The starting design is a 64-residue minibinder with two helices, set against a PD-(D/E)XK endonuclease-like domain-containing protein from Polaribacter. All structures and binding effects here are inferred by computation; none are experimental observations.

Target: MSSSQEERQEMEIQQEFISTSLEEHNILMLANSSKLWNTAQGKAIDFGNLIHEMMSKVITENDIEKVVKQYIQHGFISKVDAEEIEKIITKIVTHKSLISFFRNESTVFNEREIVDVDNQIMIPDRLVLTAKNEVTIIDYKTGKPSKRDHQQLLKYEQVLKKMHFKVGQKLLVYINEEIDIVEVSSKK

Starting binder: SELSEEEQEIVRIMQAEFQELLEQLKEAKEKGDNDSEEVKSLYKQAQEAFKQEMLAVMAMMENN

In the contacts described here, residues numbered above 100 are the target's and the rest are the binder's. Helix 2 makes most of the interface: Y43, A46 and Q47 gather around the strand residue V115, F50 and K51 meet M163, and E53 forms a salt bridge with R112. Further along, M54, L55, V57 and M58 cover a largely hydrophobic patch made of F109, L129, V135 and F165. From helix 1, F18 and L22 rest against E113.

The first mutant is S1H/Y43W/E53V, and as a result much of the predicted affinity is lost. V53 touches F109 but cannot form the salt bridge to R112. W43 keeps V115 and N119 and reaches Q120, while giving up tyrosine's hydrogen bond to the N119 backbone. H1 adds a backbone hydrogen bond to N104. The lost charge pair and the bulky indole are both plausible culprits.

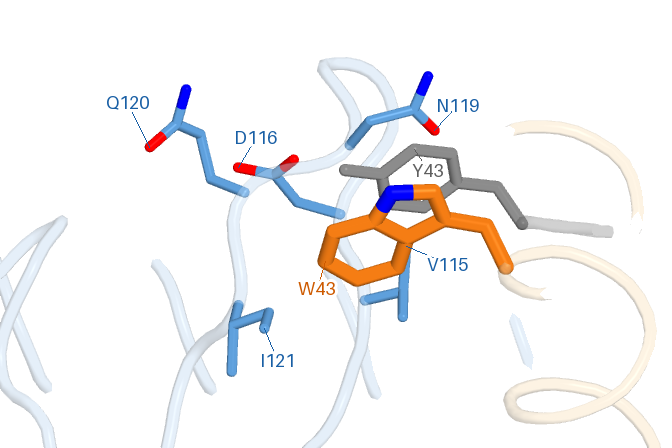
Y43W near target V115, N119 and Q120, with the old side chain in gray, the new one in orange and target residues in blue. Only one of the repeated predictions is pictured each time, with dashes for its possible hydrogen bonds; the description keeps to bonds found in a majority of the models.

For M54I/M58K, the prediction is a decline from the starting design. I54 trades V135 for L129, and K58 keeps only L129, losing N133 and F165. Nearby, M61 leaves T107. A charged amine is probably a poor substitute for methionine on this greasy patch, though the branched isoleucine could contribute too.

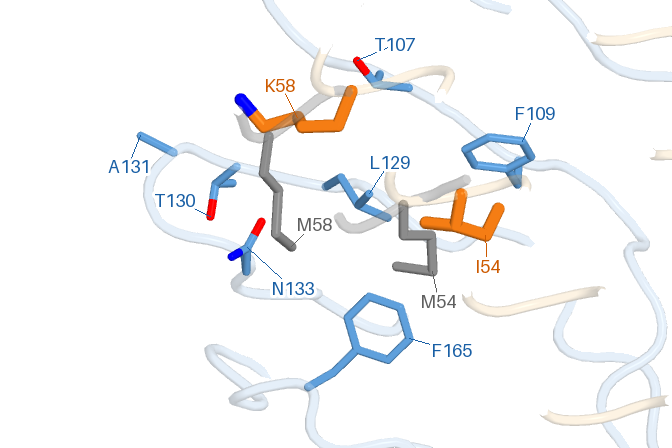
M54I/M58K beside target F109, L129, N133 and F165.

Next comes K40Q/F50M, and modelled affinity improves. K40 had no stable partner, whereas Q40 hydrogen bonds to N119. M50 stays on M163 but loses the ring's contact with I114. Either the new hydrogen bond or a more adaptable side chain at 50 could be responsible. Both mutations are carried forward.

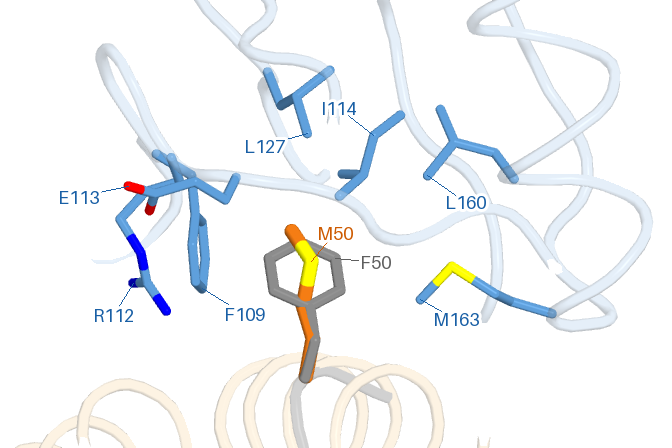
F50M among target I114, L160 and M163.

With E2N/M54F/M58F, predicted affinity rises. F54 exchanges V135 for L127 while keeping F109, L129 and F165. F58 retains all of methionine's partners and adds E134 and V135. Broad, rigid rings plausibly cover this patch more fully, especially alongside the target's own phenylalanines. N2 only grazes N104, and elsewhere Q19 gains a hydrogen bond to E113. This becomes the best design so far.

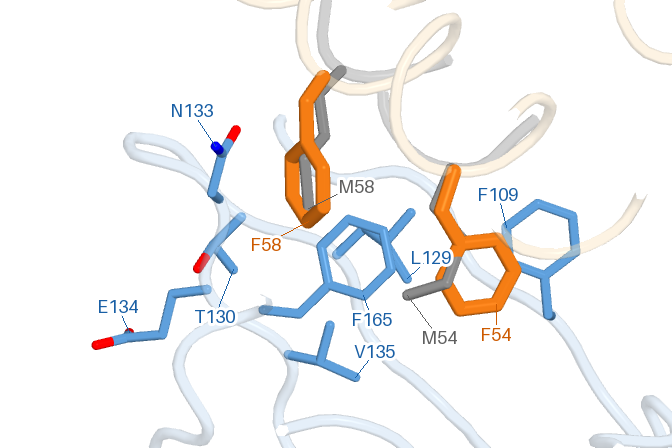
M54F/M58F against target F109, L129, V135 and F165.

The binding outlook for K29N/F54D is strongly negative, and the binder can no longer be placed reliably on the target. K29 had no regular contact to lose, while F54 sat among F109, L127, L129 and F165. The likelier cause is therefore the aspartate, since burying a carboxylate among those side chains would strip away its water without offering a partner.

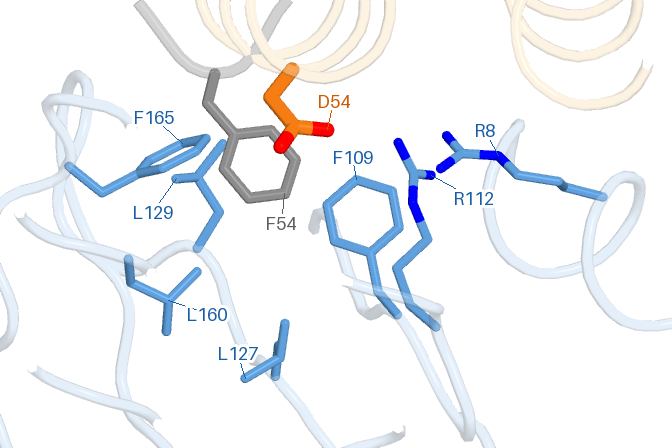
F54D with target F109, L127, L129 and F165.

Q15L/F18L/Y43F is classed as reducing predicted affinity. L15 settles against R112, but L18 only brushes E113, where phenylalanine spanned R112, E113 and V115. F43 keeps its packing and lacks the hydroxyl that bonded to the N119 backbone. The Q19 hydrogen bond also goes. Thinner coverage at 18 and the missing polar contacts could each play a part.

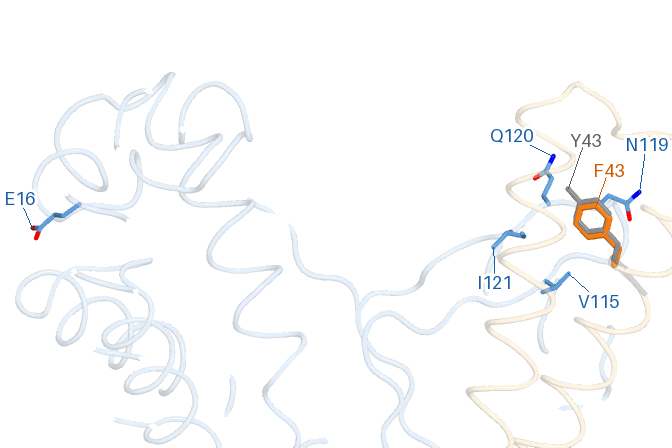
Y43F next to target V115, N119 and Q120.

After F18Y/Q47I, computed affinity is essentially neither gained nor lost. Y18 keeps the ring's contacts and adds a hydrogen bond to the E113 backbone. I47 gives up its bond to the V115 backbone but adds packing on V117. K26 also pairs with E113 as Q19 lets go. The exchanges appear to cancel, and the mutant is not kept.

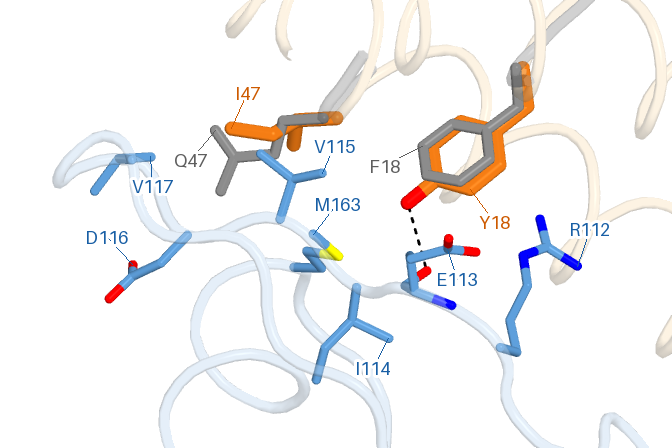
F18Y/Q47I along target R112, E113, V115 and V117.

S1R/E53K/F58S brings a steep predicted decline from the best design so far, with no dependable bound arrangement to inspect. S1 was marginal, but E53 paired with R112 and F58 covered the area around L129, V135 and F165. Lysine would presumably repel R112, and serine is too small and polar to replace the ring. Either could do serious damage.

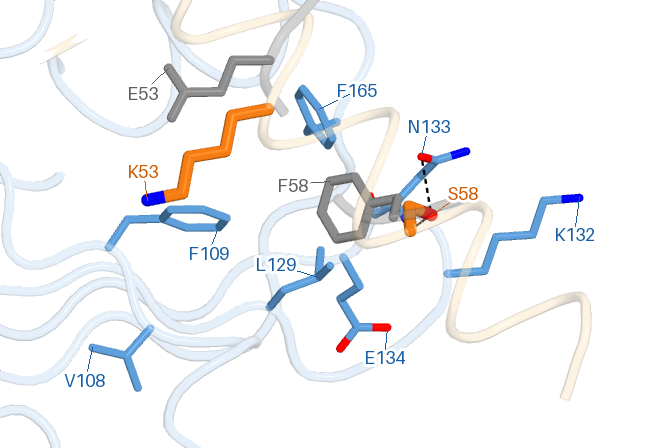
E53K/F58S near target F109, L129, N133 and F165.

The next mutant is D33G/Y43L, and expected affinity improves. L43 remains on V115 and moves from N119 to V117 and Q120, giving up tyrosine's hydrogen bond. Position 33 has no lasting contact before or after, yet around it L25 meets I121, and both K29 and the N34 backbone hydrogen bond to Q120. A smaller residue at 43, a more flexible loop, or both may let this end of the binder settle closer. It is now the best design so far.

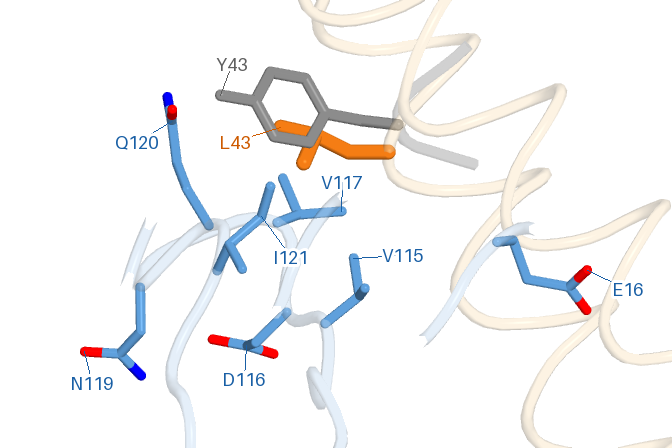
Y43L beside target V115, V117, N119 and Q120.

When F18Y/Q47I is applied to this new background, predicted affinity holds steady. Y18 again bonds to the E113 backbone, and I47 lies on V117 and M163, but both now lose V115. N2 and V11 pick up contacts while Q19, L25 and K29 drop theirs. This looks like another even trade, and neither mutation is retained.

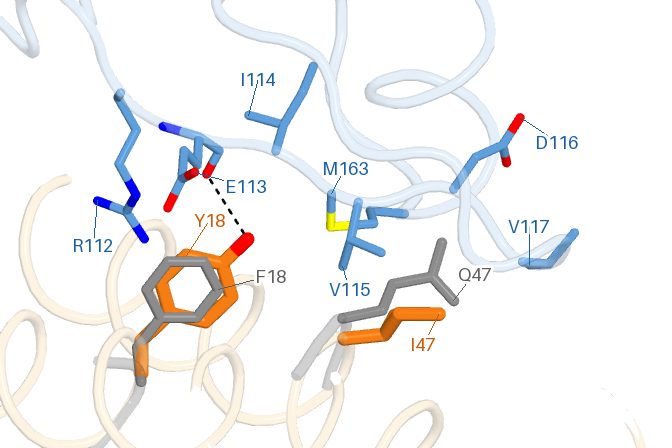
F18Y/Q47I with target E113, V115, V117 and M163.

For Q15R/F18E/Q40S, the binding outlook is likely negative. R15 forms a salt bridge with E113 and E18 forms one with R112, but R15 also sits close to the like charge of R112, and the ring's packing is gone. S40 loses only a faint touch on V117. The hydrogen bonds from Q19, K29 and N34 disappear too. Exposed salt bridges compete with water and probably cannot repay these losses.

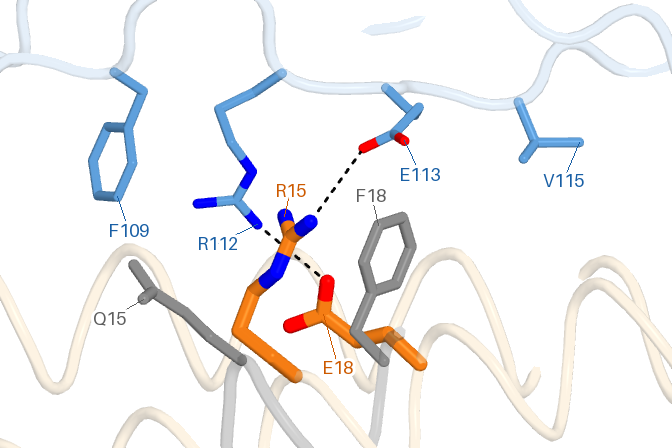
Q15R/F18E facing target R112, E113 and V115.

F18Y/M50F is predicted to reduce affinity. Y18 swaps V115 for the E113 backbone bond, and F50 adds R112 and L160 to methionine's I114 and M163. Meanwhile, L25 leaves I121 and both hydrogen bonds to Q120 break. Since F18Y appeared in two neutral mutants, suspicion falls on F50, whose bulk may shift the binder. That fits the earlier gain with F50M, although position 50 is never changed alone.

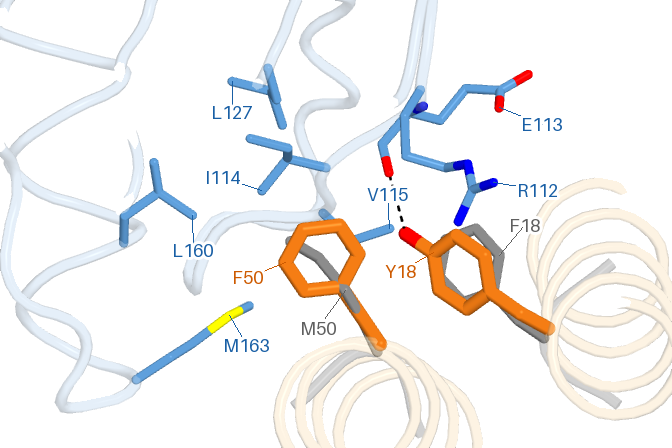
F18Y/M50F around target R112, E113, I114, L160 and M163.

As a result of Q15D/K51M, modelled affinity shows no real gain or loss. D15 turns a glancing contact into a salt bridge with R112, possibly offset by the loss of both Q120 hydrogen bonds. M51 lies on M163 and F165 just as lysine did, suggesting that the hydrocarbon stretch matters more here than the charge. The best design so far stands.

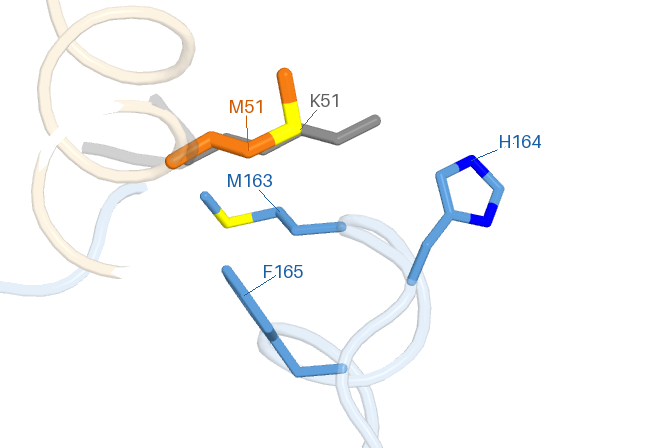
K51M against target M163, H164 and F165.

N34D/V57I makes no appreciable departure from the best design so far in predicted affinity. D34 preserves the hydrogen bond to Q120, which makes sense for a bond made through the binder's backbone. I57 adds F109 to valine's T107 and L129 without evident benefit, so the mutant is set aside.

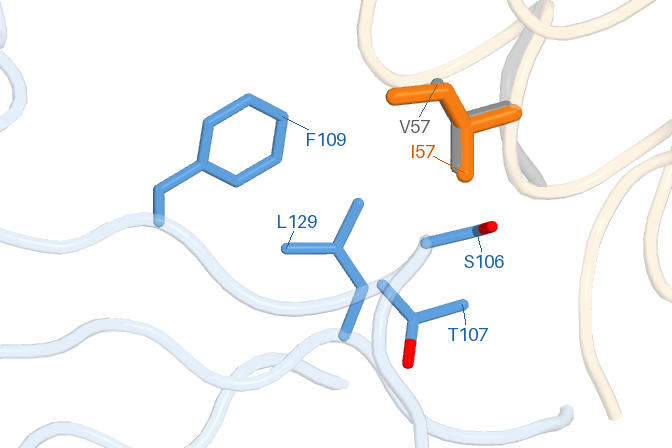
V57I near target T107, F109 and L129.

With F54L/E62R, computed affinity is maintained. L54 keeps F109 and F165 but loses L127 and L129, and R62 just skims N133, where glutamate had no consistent partner. Position 54 thus seems to need hydrophobic bulk without strictly needing a ring. Neither mutation is carried forward.

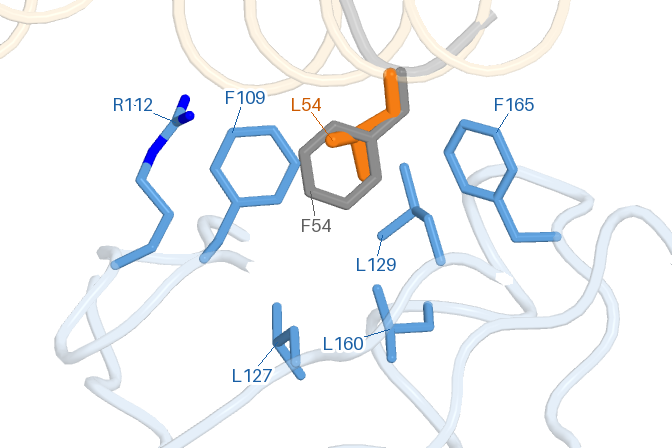
F54L among target F109, L127, L129 and F165.

L25R/L55F/F58L modifies both helices, and predicted affinity falls sharply. L58 keeps L129, N133 and F165 but no longer reaches T130, E134 or V135. F55 adds H164 to its contact with F165. R25 still lies on I121, now bringing a charge near it, and the K29, N34 and L43 contacts with Q120 all vanish. Weakening both ends of the interface could explain the size of the drop, but the three mutations cannot be separated.

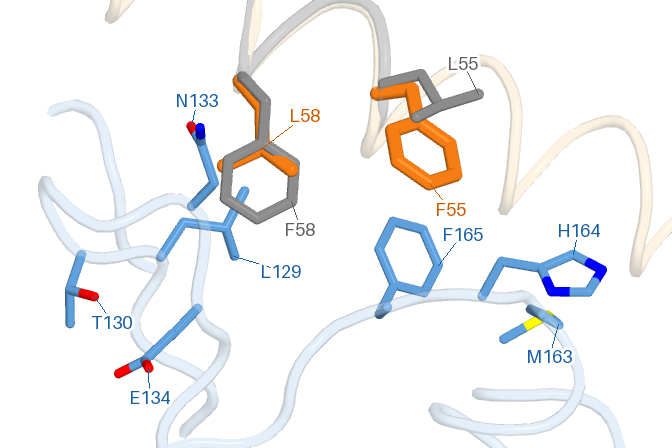
L55F/F58L beside target L129, N133, H164 and F165.

The best design overall is the one reached with D33G/Y43L. It carries E2N/D33G/K40Q/Y43L/F50M/M54F/M58F, has a confidently modelled interface, and is predicted to bind far better than the start.

Final binder: SNLSEEEQEIVRIMQAEFQELLEQLKEAKEKGGNDSEEVQSLLKQAQEAMKQEFLAVFAMMENN

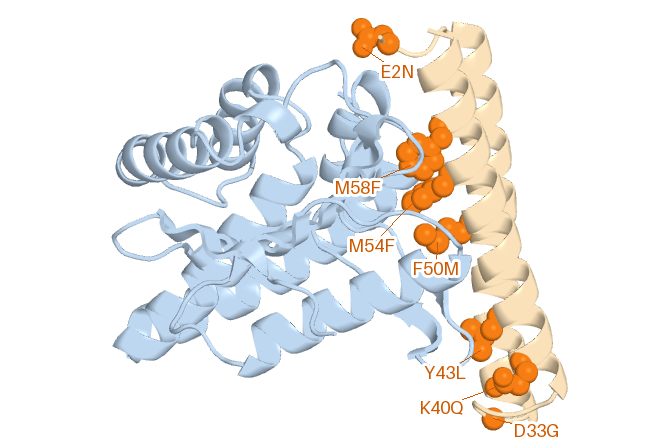
The final complex, with the target in pale blue, the binder in pale orange and side chains that differ from the start as orange spheres.

What the predictions favor for this target is, above all, hydrophobic coverage of F109, L129, V135 and F165 by the binder's second helix. That means phenylalanine at 58 and phenylalanine or leucine at 54, flanked by L55 and V57. Further along, they favor a flexible methionine at 50 against I114 and M163, a long side chain at 51, and glutamate at 53 to pair with R112. On helix 1, an aromatic ring at 18 suits the surface of R112 and E113. Near the binder's loop, leucine at 43 together with glycine at 33 is preferred, accompanied by L25 on I121 and hydrogen bonds from K29 and N34 to Q120.

The predictions argue against charge at 54 or 58, smaller side chains at 18 or 58, removing the acid at 53, and bulky rings at 43 or 50. Extra peripheral salt bridges bring no predicted gain when other contacts are lost alongside them. Since every mutant combines several mutations, these preferences for individual positions remain inferences.